Designing a nanobody against a tetratrico peptide repeat protein

A single tryptophan stands out in the helical site studied here, among acidic side chains, aliphatic ones and a lysine. The target is a tetratrico peptide repeat group 5 domain-containing protein from a marine sediment metagenome, possibly just one domain of it. The binder is a 123-residue nanobody.

Target sequence: MPNLTEQKRKANELRKAGNCKEALLLYRNLWKETGDKFDGAGFLHCLRKLELFDEAIVLADELIVKYPNFQNAFFVLIDSNYS

Starting nanobody: QVQLQESGGGLVQAGSSLRLACAATGSISLIMRMGWYRQAPGKQRGMVAIIHFFGTTIYADSVKGRFTISRDNAKNTVYLQMNSLKPEDTATYYCHARILNRVGGIVVIEDYWGQGTQVTVSS

Predicted structure:
């Protein structure tokens, strides 16, 4: 069973190093297991950097429902012309 | 176009359980979320439970610990397991889905509602 604290640390390191592909796999599990807004923000960041825009829009909707004042999620929804 | 069909409502005594189901059919690219809302006479429609694409669930405070939302992705169906029912749970229960479709590369986000299923809990 993965240690969630270690997953957070590794996901953040990978994201900051620009390796969003590997970070995304960790953030997907972190979001599922924790529902924490900072894990959601990392997840959203990686989806946007990898240009997975449909999933980014879906996650932004989920974040706004759970965390109504989460501005990064709101920006993804407003920018509907991304494809 | 998308249709939502609810089932599983009925008349039960307080303390009983019911399981609602809602199947989504039609032109569905991606279901962003599905959930249950309820409306009693003279009241506004209120959220009961939501399940999102990535699996996060949200419940109204009044049903936490008693109701469980779940999903069968293969059937585009959500379920609401309602335990320890109270007369205050009496309402018409509506299924809701928010769906993302693409038409010519343009994102279209639409909300769909079922016709409703009656749940009546007698004391």
């Amino acid at each position: 069973m993965p240690n969630l604290t270690e997953q957070k640390r590794k996901a953040n390191e990978l994201r900051k190093a620009g390796n969003c592909k590997e970070a995304l796999l960790l953030y997907r599990n972190l979001w599922k297991e924790t529902g924490d807004k900072f894990d959601g923000a990392g997840f959203l960041h990686c989806l946007r950097k990898l240009e997975l825009f449909d999933e980014a829009i879906v996650l932004a909707d989920e974040l706004i429902v759970k965390y109504p004042n989460f501005q990064n999620a709101f920006f993804v929804l407003i920018d509907s012309n991304y494809s | 176009q998308v249709q939502l069909q609810e089932s599983g409502g009925g008349l039960v005594q307080a303390g009983s359980s019911l399981r609602l189901a809602c199947a989504a059919t039609g032109s569905i690219s991606l279901i962003m979320r599905m959930g249950w809302y309820r409306q009693a006479p003279g009241k506004q429609r209120g959220m009961v439970a939501i399940i999102h694409f990535f699996g996060t669930t949200i419940y109204a405070d009044s049903v936490k610990g008693r109701f469980t939302i779940s999903r069968d992705n293969a059937k585009n169906t959500v379920y609401l397991q309602m335990n320890s029912l109270k007369p205050e749970d009496t309402a018409t229960y509506y299924c809701h889905a928010r769906i993302l479709n693409r038409v010519g590369g343009i994102v279209v986000i639409e909300d769909y509602w079922g016709q409703g299923t009656q749940v009546t809990v007698s004391s």

Every structure and binding outcome here comes from prediction, not measurement. Numbering is sequential along each chain rather than by an antibody scheme, and residues belong to the binder unless marked as the target's. Each mutant is made from the best design so far, called the reference, and compared with it.

1. Let's talk about S29D and L30I in CDR1, where S29 has no steady contact and L30 rests on target V58. The pair is predicted to hurt binding greatly. No reliable pose emerges, so contacts cannot explain the loss.

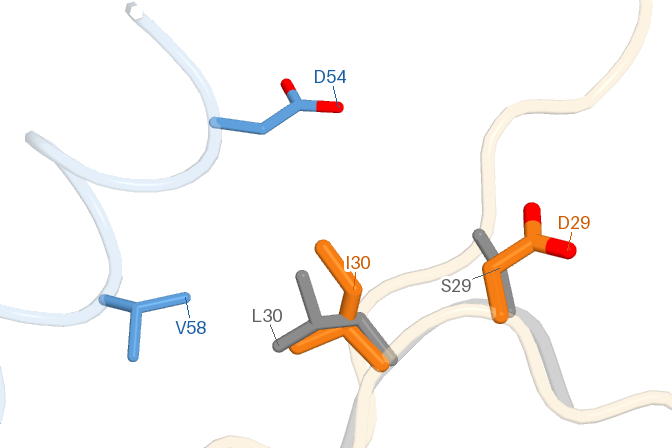
L30I and S29D overlaid on the reference pose near target D54 and V58, with old side chains gray, new ones orange and target residues blue. In every panel, a dashed line is a polar contact in that particular model; a bond that most other predictions lack is treated as absent in the text.

2. H52F and F53H alter CDR2, and V107T alters CDR3. H52 touches target E62 and V65, F53 target V58, and V107 target I57. Relative to the reference, the edits make the predicted interaction stronger, and all are kept. F52 reaches target K66 as well, H53 stays on target V58, and T107 only grazes target D54 and I57. Phenylalanine may cover the valine and the neighboring side-chain carbons better, though no edit is isolated.

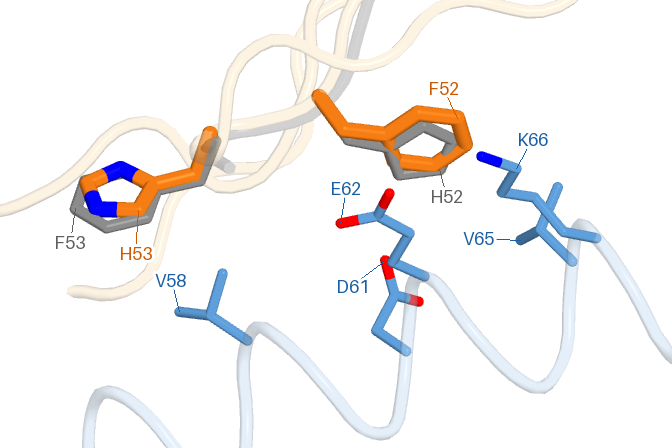
H52F and F53H with target V58, E62, V65 and K66.

3. Consider M32Y, F54Y and T107N. M32 in CDR1 lies against target V58 and D61, F54 in CDR2 against target F43, E55, V58 and L59, and T107 brushes target D54 and I57. The predicted consequence for complex formation is a loss. Y32 keeps the same partners, while Y54 gains a backbone hydrogen bond with target E62 and N107 a hydrogen bond to target D54. R98 loses its salt bridge to target D61, which may outweigh those gains.

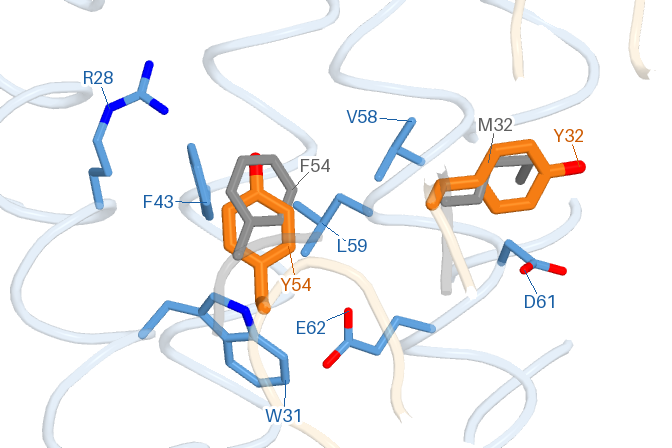
F54Y and M32Y with target W31, F43, V58, D61 and E62.

4. H53V, F54M and I58D all fall in CDR2. H53 touches target V58, F54 the patch around target F43, and I58 target K66. Against the target, this mutant is predicted to perform worse than the reference. V53 holds its contact, but M54 and D58 only skim the surface and L30 leaves target V58. Thinner packing is the likely cost.

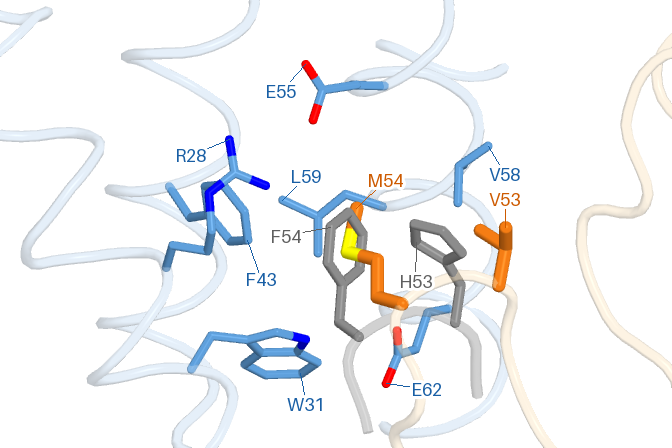
F54M and H53V with target F43, E55, V58 and L59.

5. Let's talk about R33H, at a CDR1 arginine that forms a salt bridge with target D61. It hurts predicted binding. H33 offers that aspartate a hydrogen bond instead. Histidine is shorter and mostly neutral, so this single edit suggests that the charge pairing matters.

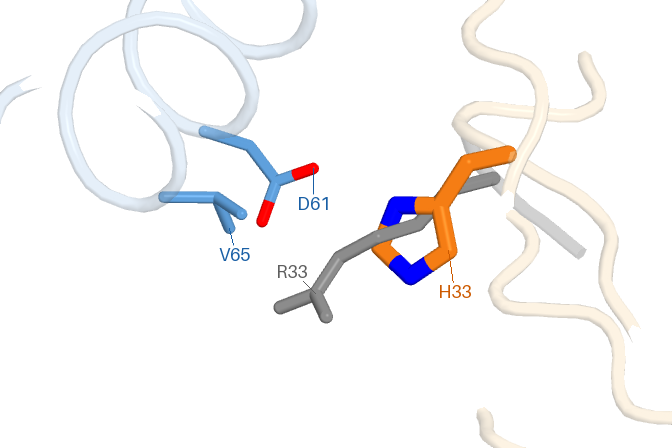
R33H with target D61 and V65.

6. E110N replaces a CDR3 glutamate with no steady target contact. The modelled interaction is about as strong as that of the reference, which stays. N110 finds no partner either, so this charge probably matters little.

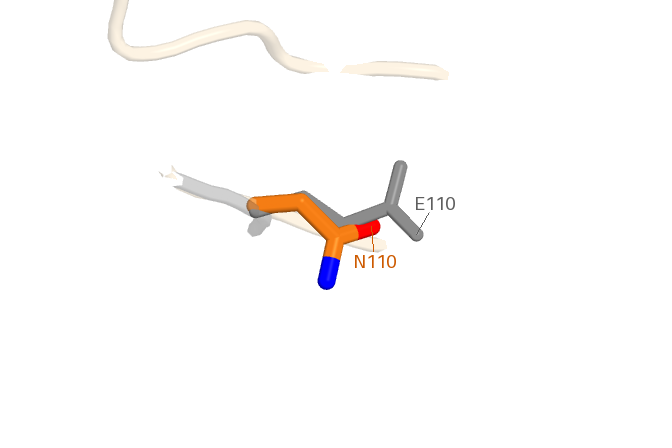
E110N, with no target residue near enough to draw.

7. S29D and L30I return, now on the reference from mutant 2. Again S29 has no steady partner and L30 meets target V58. The computed consequence is a gain, and both edits are kept. I30 still meets target V58 and D29 remains free, so contacts do not explain it. Comparison with mutant 1 shows that the same edits can fare differently in another background.

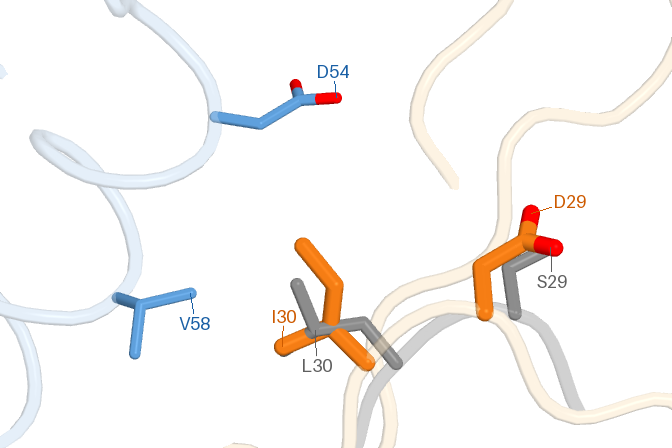
L30I and S29D with target D54 and V58.

8. F52Y comes with L100V and R102S in CDR3. F52 lies on target E62 and V65, L100 lies on target I57, and R102 pairs with target D54. This mutant is predicted to perform far worse than the reference. The pose shifts: Y52 moves to target I57, V58 and D61, V100 grazes target F74, and S102 has no steady contact. The added hydroxyl, shorter aliphatic chain and missing salt bridge could each contribute.

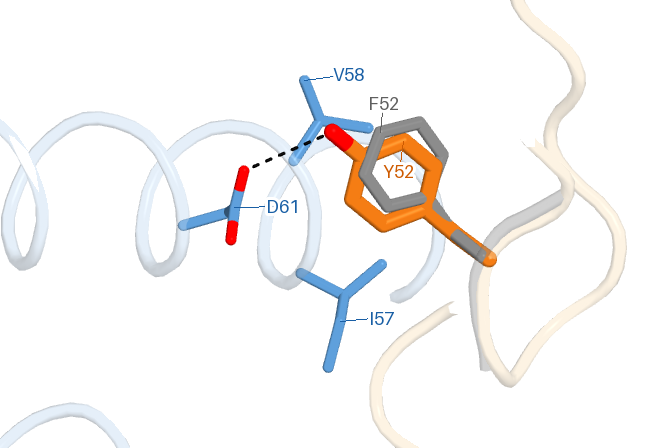
F52Y with target I57, V58 and D61, the old binder overlaid on the new pose.

9. Let's talk about F54N, R102V and I109V. F54 nestles among target W31, F43, E55, V58 and L59, R102 pairs with target D54, and I109 in CDR3 brushes target I57. Together the edits hurt predicted binding greatly. No dependable pose results, although removing a packing ring and a salt bridge at once is a plausible cause.

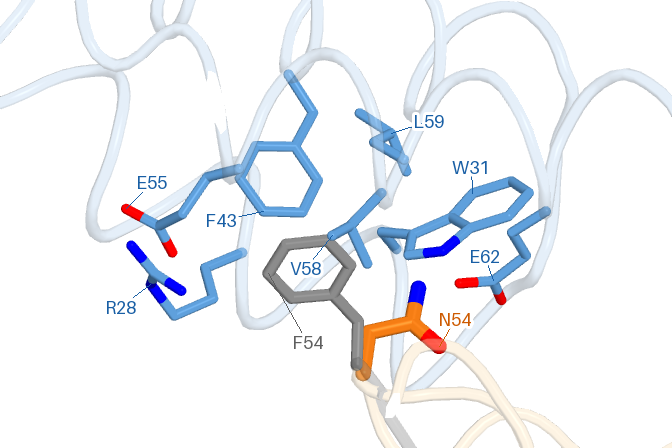
F54N overlaid on the reference pose near target W31, F43, V58 and L59.

10. F52H and V103I change the ring on target E62 and V65 and a CDR3 residue without steady contact. Relative to the reference, they make the predicted interaction far weaker. H52 keeps the same partners and I103 gains none. Position 52 is the likelier cause, perhaps because a smaller, more polar ring buries that surface less well.

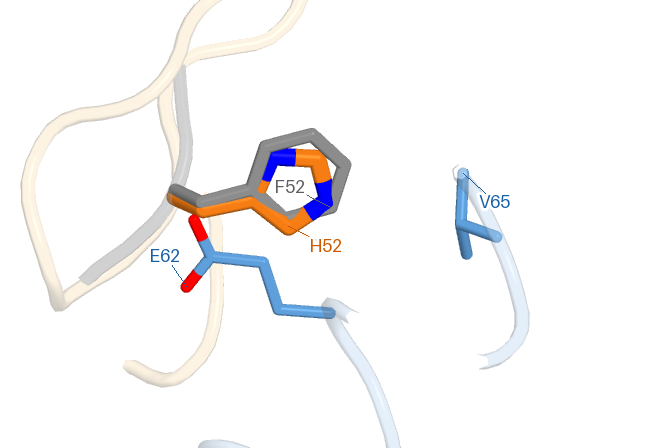
F52H with target E62 and V65.

11. F54D puts an aspartate in place of the ring that contacts target W31, F43, E55, V58 and L59. The predicted consequence for complex formation is a gain, and this mutant becomes the reference. Binder D54 gives up that packing and sits near the like charge of target E62, which would normally be unfavorable. Elsewhere, T56 leaves target W31 and hydrogen-bonds to target K66, F52 regains that lysine, and M32 reaches target I57. The benefit may therefore be indirect, coming from how the neighbors settle.

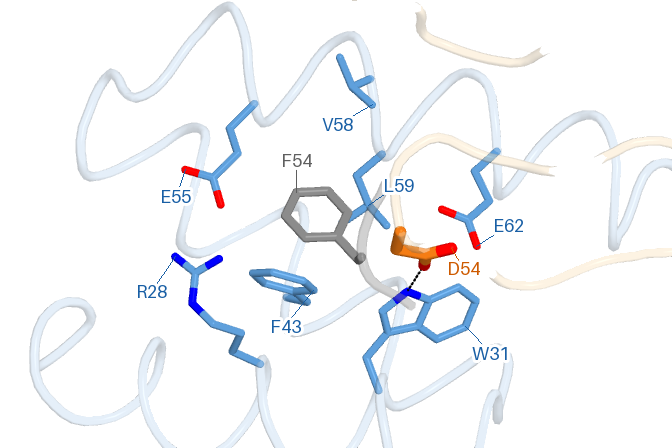
F54D with target W31, F43, L59 and E62.

12. Take D54G, I58A and L100I. Binder D54 lies near target E62, I58 rests on target K66, and L100 on target D54 and I57. Against the target, this mutant is expected to perform far worse than the reference. G54 has no steady contact, A58 scarcely reaches the lysine, and I100 retains only target I57. T56 loses its hydrogen bond to target K66, although T57 gains a backbone one. A looser hold on that lysine may be part of the cost.

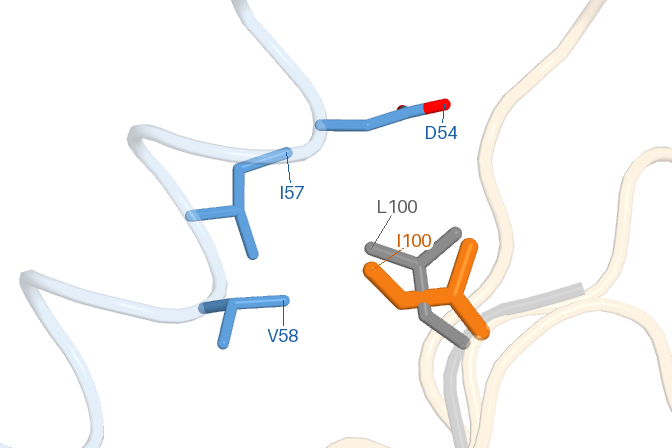
L100I with target D54, I57 and V58.

13. Let's talk about F52Y and I58T. F52 covers target E62, V65 and K66, and I58 shares the lysine. The pair is predicted to hurt binding severely, and no trustworthy pose is found. Both edits put hydroxyls where nonpolar side chains were packed, and these may be costly to bury.

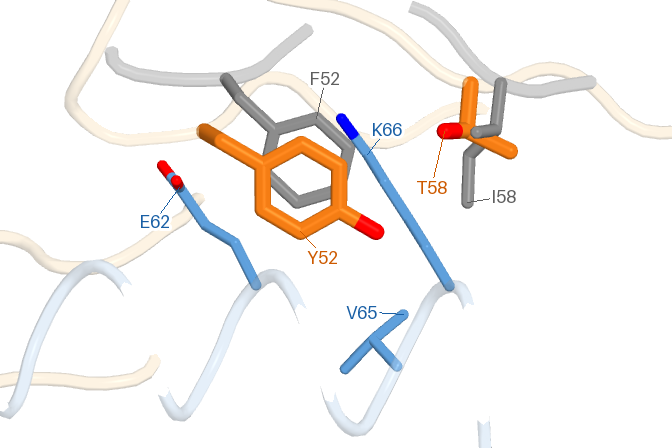
F52Y and I58T overlaid on the reference pose near target E62, V65 and K66.

14. L100I and I109W alter CDR3, where L100 contacts target D54 and I57 and I109 grazes the latter. Relative to the reference, they make the modelled interaction weaker. Both new side chains lie against target I57, but I100 misses target D54, as in mutant 12. Isoleucine's earlier branching may fit less well, or the tryptophan may be too bulky.

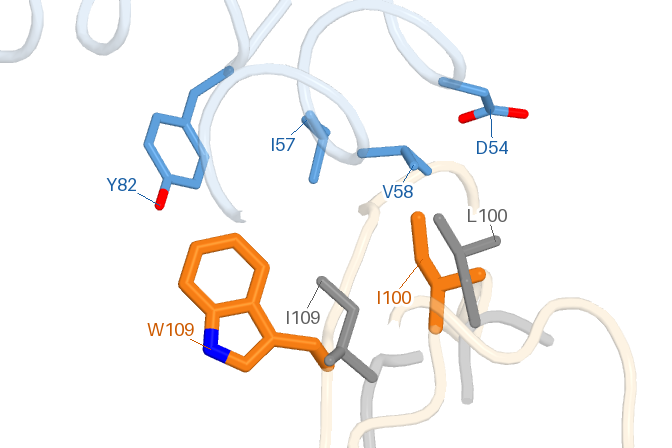
L100I and I109W with target D54, I57, V58 and Y82.

15. Consider F52L, D54F and G104R. F52 spans target E62, V65 and K66, binder D54 sits near target E62, and G104 in CDR3 has no steady partner. The computed consequence is a loss. F54 packs around target W31 and F43 again and R104 stays free. L52 keeps only target E62, and T56 loses its hydrogen bonds to target E62 and K66. The restored ring apparently cannot compensate.

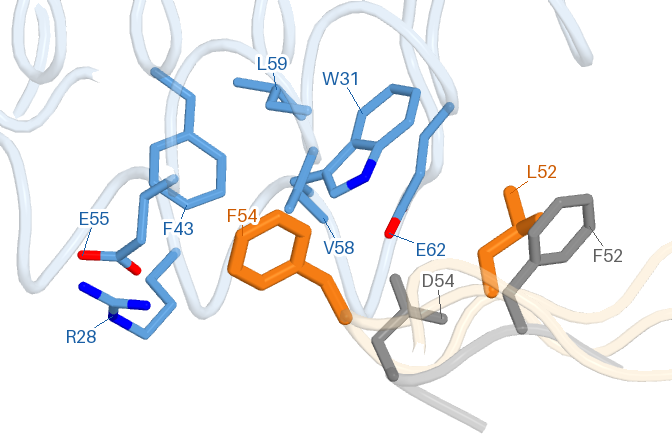
D54F and F52L with target W31, F43, V58, L59 and E62.

16. F52H and H53F restore two starting residues, alongside E110N. F52 covers target E62, V65 and K66, H53 touches target V58, and E110 has no steady contact. This mutant is predicted to perform far worse than the reference, with no reliable pose. Mutants 6 and 10 point toward F52H rather than E110N, though H53F may contribute.

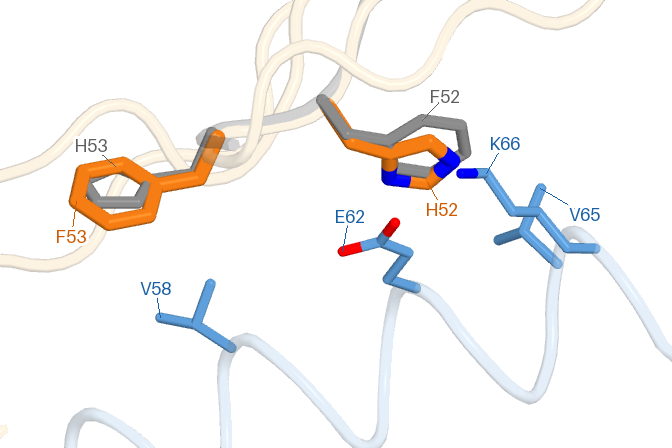
F52H and H53F overlaid on the reference pose near target V58, E62, V65 and K66.

17. Let's talk about F52Y and T56D in CDR2. F52 lies across target E62, V65 and K66, and T56 hydrogen-bonds to that glutamate and lysine. The edits hurt predicted binding greatly, and the pose is uncertain. D56 may repel target E62, and tyrosine at 52 again accompanies a large loss.

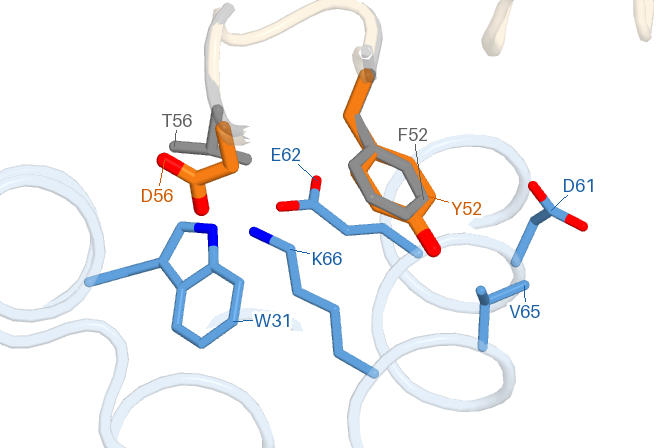
F52Y and T56D overlaid on the reference pose near target W31, E62, V65 and K66.

The best design overall is mutant 11, carrying S29D, L30I, H52F, F53H, F54D and V107T. It is predicted to bind far better than the start, and its interface is modelled with confidence.

Final nanobody: QVQLQESGGGLVQAGSSLRLACAATGSIDIIMRMGWYRQAPGKQRGMVAIIFHDGTTIYADSVKGRFTISRDNAKNTVYLQMNSLKPEDTATYYCHARILNRVGGITVIEDYWGQGTQVTVSS

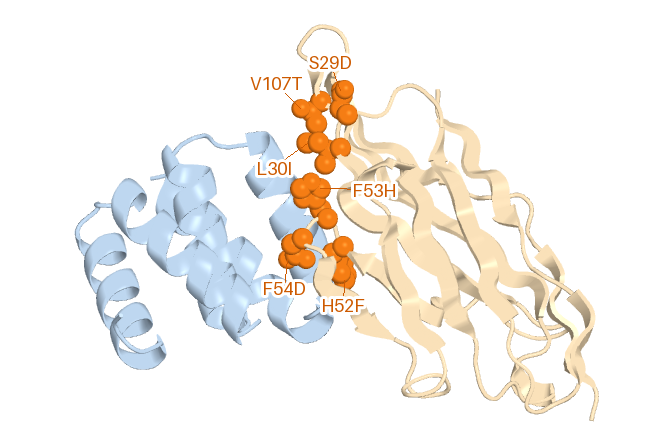
The final complex, with the target pale blue, the binder pale orange and side chains that differ from the start as orange spheres.

What does this target want? The predictions favor arginines facing its aspartates: R33 and R98 at target D61, and R102 at target D54, where T107 adds a hydrogen bond. Of these, only R33 is tested alone. They also favor covering target I57 and V58, with M32 on both, L100 on the first and H53 on the second.

Around target E62, V65 and K66, the favored set is a nonpolar ring at 52, a neutral hydrogen-bonding threonine at 56 and an aliphatic isoleucine at 58. At binder position 54, aspartate is preferred to phenylalanine despite the nearby like charge. D29 with I30 helps only in the background carrying F52, H53 and T107.

The predictions argue against histidine at 33 and against replacing F52 with tyrosine, histidine or leucine. They also disfavor shrinking I58, placing an acid at 56, and replacing L100 or R102. Apart from position 33, these cautions rest on combined edits, so each residue's share remains an inference.